Side-chain swaps in a minibinder against ribosomal protein L24e

The target was the archaeal 50S ribosomal protein L24e.

Target sequence: MVNRVCSFCGSVIEPGSGTVMVRKDGVPMNFCSRKCRINMTELKRVPRYTKWTAEYHKIKDLKKRSVKS

Starting binder sequence: GPGAEFAFEARVYERGNRQIVWMRPLGPDEPPSPEVADEYFEIAARALRRQFGRPDLRVIRRESEPSSWEPEIEALFAQ

The predicted pose of the binder on its target:
């Protein structure tokens, strides 16, 4: 079984832990912790704009490469 | 609230190699109809089975609060 990855911060979720919220379009969103679940679902934060997430750093790195080319 | 984007809250219960997913409809937003709610559930269950790599994954829908699920979940694993 492939380990789940947190939909907010990008961390690997240990088996038997975390929570899932399923979107109205049927897409499941996995969360490693209550912090990440609240950040995405209640505070409406977006991973790419949140400095401590993997998505933020991925986008930041892509923008650096785009400017150099 | 969170019901605006999400149709279900789910928890994954694991005992050894067995998993049960429990899904609760989110309460603040009324689903468009029982038929559409059933469709959302089936799409969600299929996606979870794919995500876990388990086509036989038990996915259960209940309206009750997650805190009341524990005795029922334990009974299912005892089977």
């Amino acid at each position: 079984m492939v380990n789940r990855v947190c939909s907010f911060c990008g961390s690997v979720i240990e088996p038997g832990s975390g929570t899932v919220m399923v979107r109205k379009d049927g897409v499941p969103m996995n969360f490693c912790s209550r912090k990440c679940r609240i950040n995405m679902t209640e505070l409406k934060r977006v991973p790419r704009y949140t400095k401590w997430t993997a998505e933020y750093h991925k986008i930041k790195d892509l923008k650096k490469r785009s400017v150099k080319s | 609230g969170p019901g605006a984007e999400f149709a279900f809250e789910a928890r994954v219960y694991e005992r050894g190699n067995r998993q049960i997913v429990w899904m609760r409809p989110l309460g603040p937003d009324e689903p468009p109809s029982p038929e559409v709610a059933d469709e959302y559930f089936e799409i969600a269950a299929r996606a979870l089975r794919r995500q876990f790599g388990r086509p036989d994954l038990r996915v259960i829908r209940r309206e009750s609060e997650p805190s009341s699920w524990e005795p029922e979940i334990e009974a299912l694993f005892a089977q």

All structures and outcomes described here were computed, and none came from measurement.

Trial 1. The binder swap A10->R ranked lower than the starting design, which remained the working design. In the binder's first strand, A10 had rested against target V20 and shared a backbone hydrogen bond with it. The arginine variant could not be placed reliably, suggesting that a long, charged side chain did not fit this nonpolar spot.

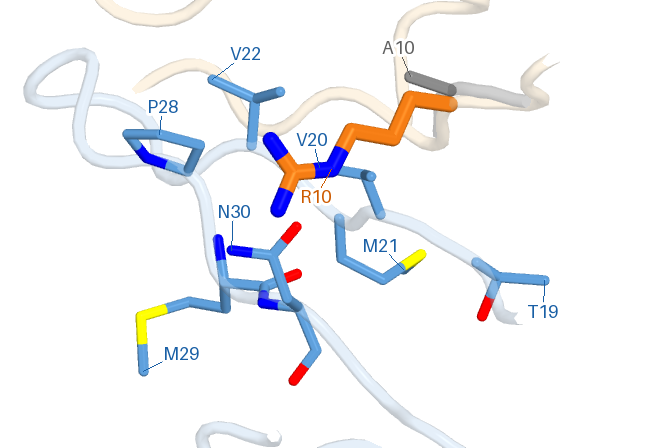
A10->R laid onto the earlier pose near target V20, V22 and P28, with the old side chain gray, the new one orange and target residues blue. Throughout, dashed lines are the polar contacts of just the one model drawn; the text follows the consensus of the predictions, so the two can differ.

Trial 2. R11->N left the ranking about the same and was not kept. This first-strand arginine had no consistent partner, and asparagine only grazed target G18 and T19. Elsewhere, gains such as binder E9 against target T19 came with losses such as binder F6 against target M21 and M29.

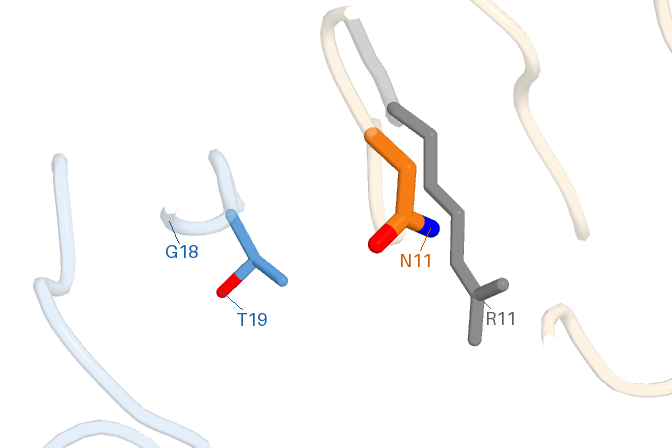
R11->N beside target G18 and T19.

Trial 3. F6->V made little difference to the modelled interaction, and F6 stayed. From the loop before the first strand, its ring had covered target M21, V22, R23, M29 and T41. Valine reached only M21 and T41, though a new salt bridge between binder E5 and target K24 may have compensated.

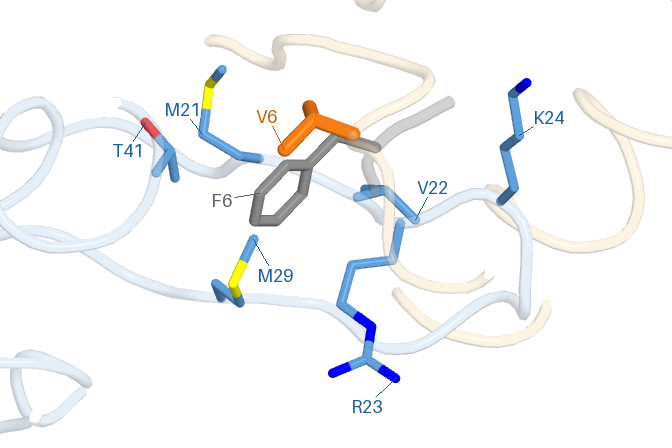
F6->V with target M21, M29 and T41.

Trial 4. E9->M ranked higher and entered the working design. The first-strand glutamate had lain against target M21; methionine kept that contact and added target R37. A flexible, uncharged side chain probably suited the surface formed by M21 and the hydrocarbon stem of R37.

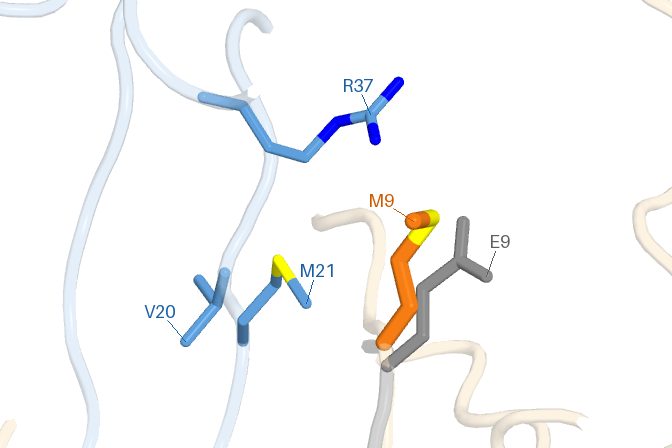
E9->M near target M21 and R37.

Trial 5. With N17->D, the ranking was essentially unchanged, and the swap was set aside. The loop asparagine had only brushed target M1, and aspartate made no lasting contact, so little seemed to be at stake.

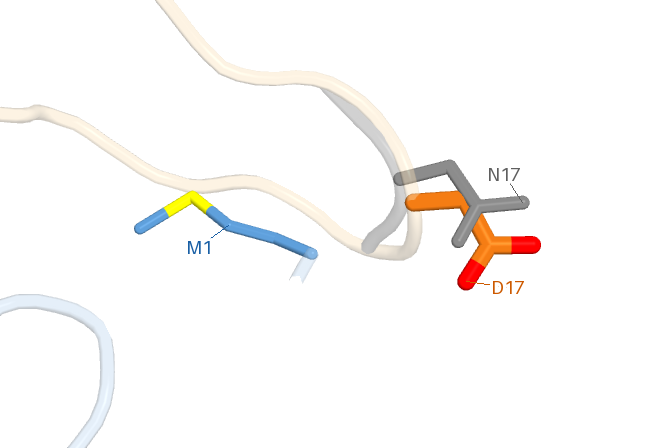
N17->D beside target M1.

Trial 6. Together, F8->M, R11->N and Q19->L strengthened the modelled interaction, and all were carried forward. Binder M8 preserved the backbone hydrogen bond to target V22 but gave up the ring's packing there. Position 11 still skimmed target G18 and T19, while position 19, in the second strand, lost its faint contact with target M1. Binder F52 gained contact with M1. These changes did not clearly explain the improvement, and no single swap could be credited.

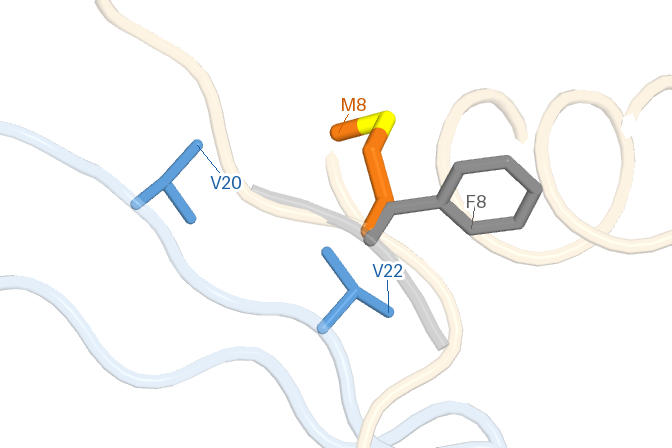
F8->M with target V20 and V22.

Trial 7. A10->V was disfavored by the calculation and dropped. Valine retained the backbone hydrogen bond to target V20 and added side-chain packing against it. Given the earlier arginine result, the likely reading was that the paired strands left little room beyond alanine's methyl group.

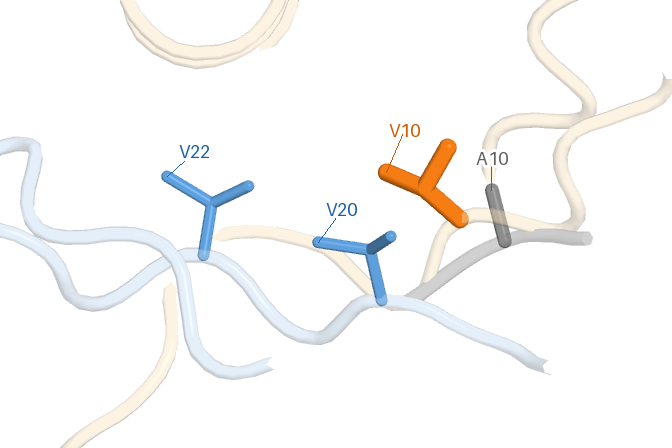
A10->V near target V20 and V22.

Trial 8. N17->D, tried again on the updated working design, ranked higher and was adopted. Neither loop residue held a steady contact with the target, so the contacts explained neither the gain nor the difference from trial 5.

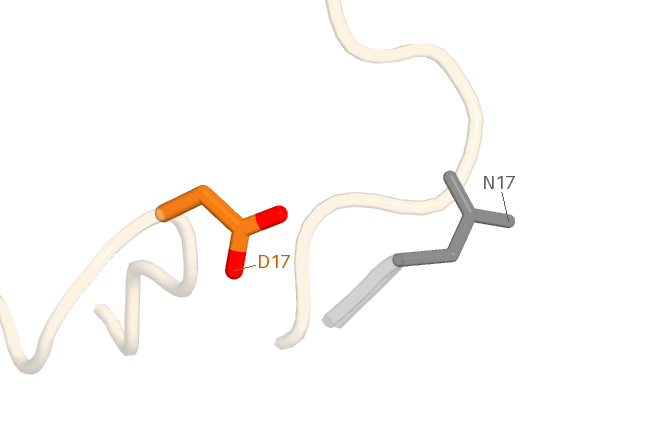
N17->D with the old binder laid onto the new pose and no target residue close enough to draw.

Trial 9. Q51->I ranked far lower and was rejected. From the binder's first helix, glutamine had leaned on target P28 and hydrogen-bonded to target N30. Isoleucine packed against target R4 and P28, but its side chain could not form that bond, a plausible cause of the drop. Binder L19 also lost a contact it had by then made with target M1.

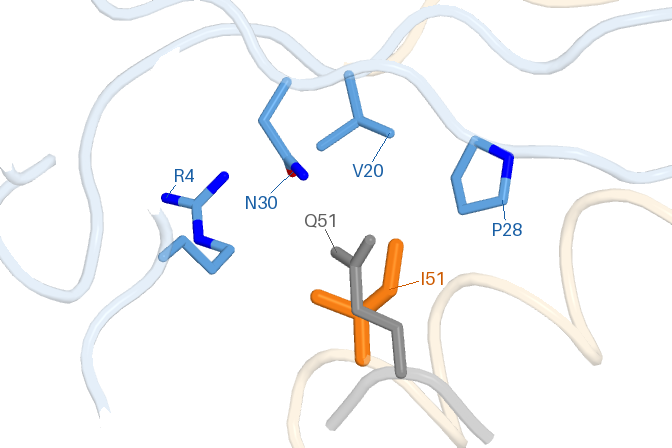
Q51->I among target R4, P28 and N30.

Trial 10. After E5->Q, A7->F and I43->K, the modelled interaction became much weaker, and none was kept. Neutral Q5 retained the backbone bond to target K24 but lost the salt bridge to target K44. In the first strand, F7 spread over target V22, R23 and K24, where alanine had packed only against K24. In the first helix, K43 settled against target G26, which isoleucine had merely grazed. Lost charge pairing or crowding at position 7 could have been responsible.

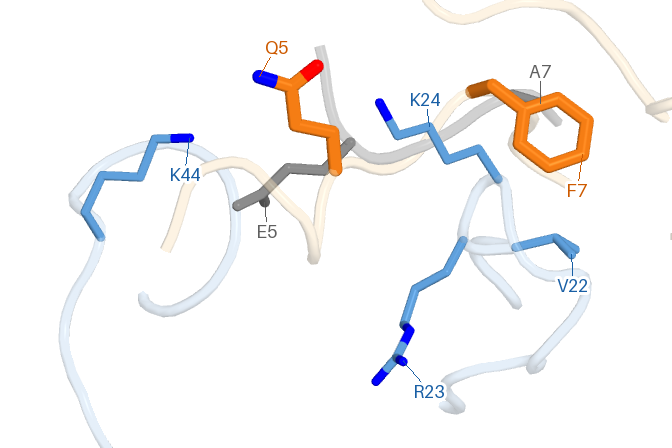
A7->F and E5->Q with target V22, R23, K24 and K44.

Trial 11. The calculation strongly disfavored the combination of E14->Q, L48->V and F52->L, leaving the working design unchanged. First-strand position 14 traded packing against target P15 for a backbone bond to target G16. In the first helix, position 48 remained in marginal contact and L52 still met target R4. Smaller helix side chains, or the accompanying loss of binder E5's salt bridge to target K44, may have mattered, but neither was isolated.

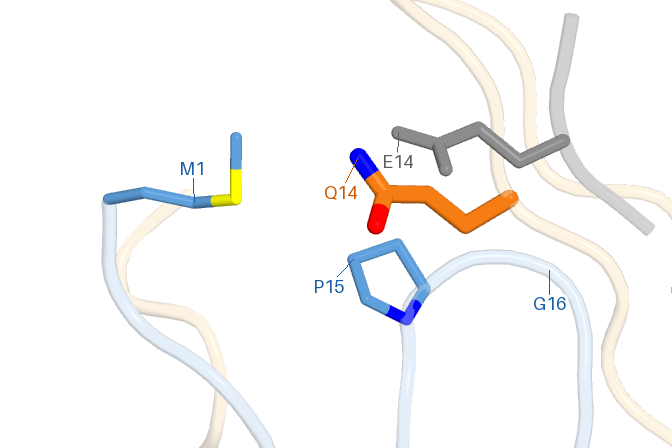
E14->Q near target M1, P15 and G16.

Trial 12. The reversal M9->E ranked far lower, so methionine stayed. It had been lying across target T19, M21 and R37, whereas glutamate offered only a salt bridge to R37; binder E5 also lost its bridge to target K44. In agreement with trial 4, nonpolar coverage appeared to be worth more here than a complementary charge.

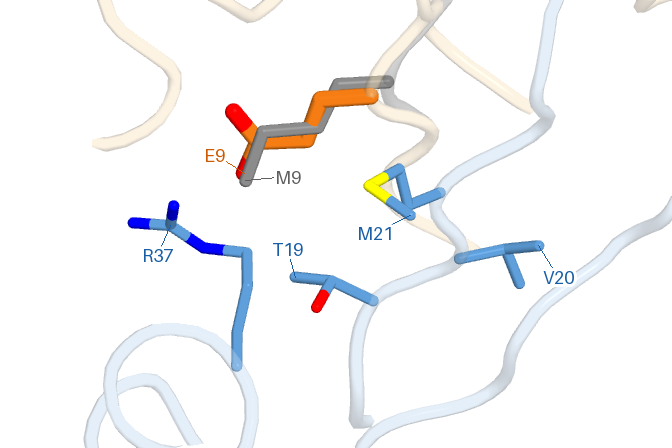
M9->E with target T19, M21 and R37.

Trial 13. M8->L, L19->D and R50->Q greatly weakened the modelled interaction and were discarded. Binder L8 maintained the backbone bond to target V22, D19 lost leucine's contact with target M1, and helix position 50 had no stable partner either way. Binder A4 and E5 also lost their hydrogen bonds to target K24, and E5 its bridge to target K44. This loosening may have contributed, but could not be assigned to one swap.

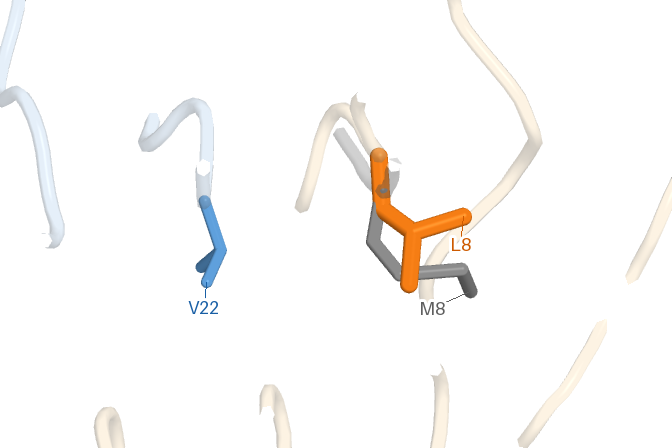
M8->L beside target V22.

Trial 14. F6->W ranked about level with the working design and was not adopted. Tryptophan covered the same target residues as phenylalanine, while binder E5 switched its salt bridge from target K44 to K24. The patch seemed to accommodate a larger ring without rewarding it.

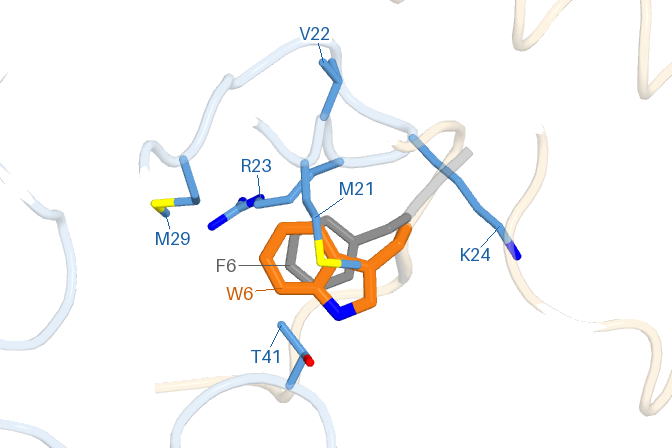
F6->W with target M21, R23, M29 and T41.

Trial 15. A7->H was heavily disfavored, and alanine was retained. Both residues formed the backbone bond to target V22 and rested against target K24, so the contacts did not account for the result. A bulkier, more polar ring may have been hard to accommodate beside the paired strands.

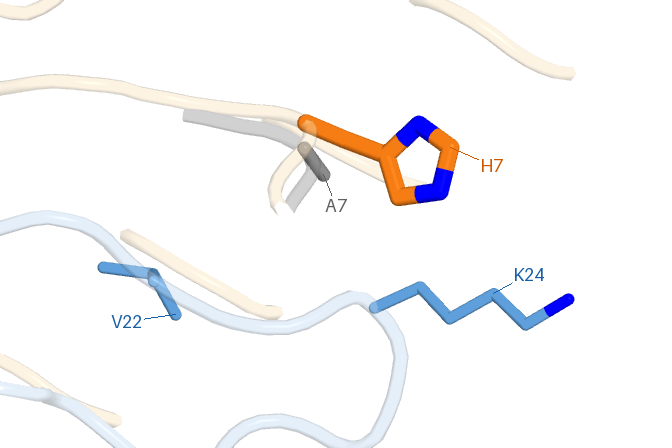
A7->H near target V22 and K24.

Trial 16. A44->Y ranked far below the working design and was dropped. Alanine in the first helix had sat against target V22, and the tyrosine variant yielded no dependable bound arrangement. The helix probably approached the target too closely to admit an aromatic ring.

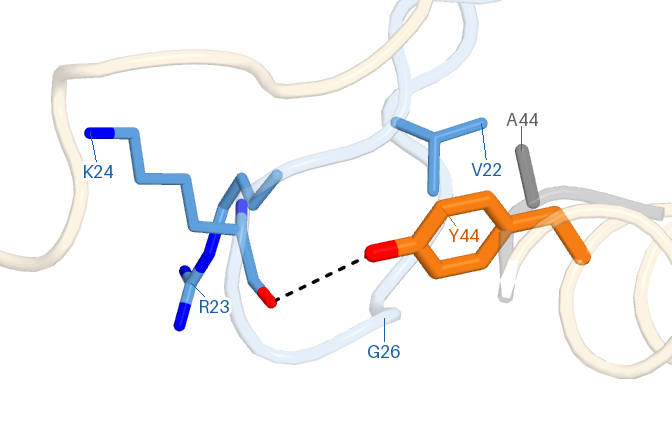
A44->Y with target V22, R23, K24 and G26.

Trial 17. E14->R made the modelled interaction stronger and joined the working design. Glutamate had contacted target P15, whereas arginine lay against target M1 and G16. No salt bridge appeared, so its longer reach may have helped, although a broader effect of reversing the charge remained possible.

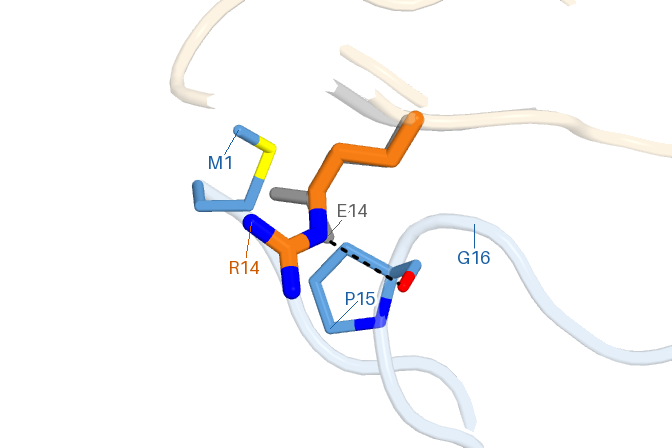
E14->R beside target M1, P15 and G16.

Trial 18. Combining F6->D, A10->W and L48->M gave a far lower ranking, and the swaps were not kept. Binder F6 had covered the patch around target M21 and M29, A10 had bonded to the backbone of target V20, and L48 had touched target V20 and V22. The variant's position on the target was uncertain. Charge on a largely nonpolar patch and bulk at position 10 were plausible but unseparated causes.

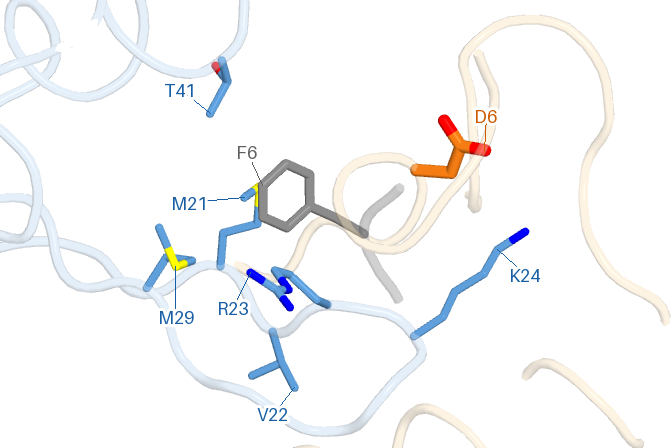
F6->D with target M21, M29 and T41.

The best design overall came from trial 17 and carried F8->M, E9->M, R11->N, E14->R, N17->D and Q19->L. It ranked far higher than the start, and its interface was predicted with confidence.

Final binder sequence: GPGAEFAMMANVYRRGDRLIVWMRPLGPDEPPSPEVADEYFEIAARALRRQFGRPDLRVIRRESEPSSWEPEIEALFAQ

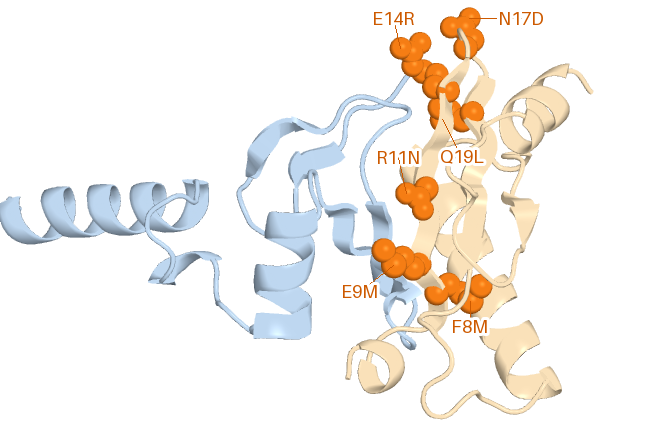
The whole final complex, with the target pale blue, the binder pale orange and side chains that differ from the start as orange spheres.

The predictions favored a binder whose first strand and preceding loop paired with the target backbone, joining binder E5 to target K24, A7 and M8 to target V22, and A10 to target V20. Beside this pairing, they favored methionine over glutamate at binder position 9, facing target T19 and R37, and accepted phenylalanine, valine or tryptophan at position 6. Arginine was preferred at position 14, near target M1 and G16, and hydrogen-bonding glutamine at position 51, opposite target N30. Aspartate at position 17 helped only in the later design, for no evident reason. Binder L19, L48 and F52 supplied further packing, and E5 a salt bridge to target K44, although none was swapped alone.

The predictions argued against enlarging the binder alanines at positions 7, 10 and 44, returning a negative charge to position 9, or trading the polar side chain at position 51 for nonpolar packing alone.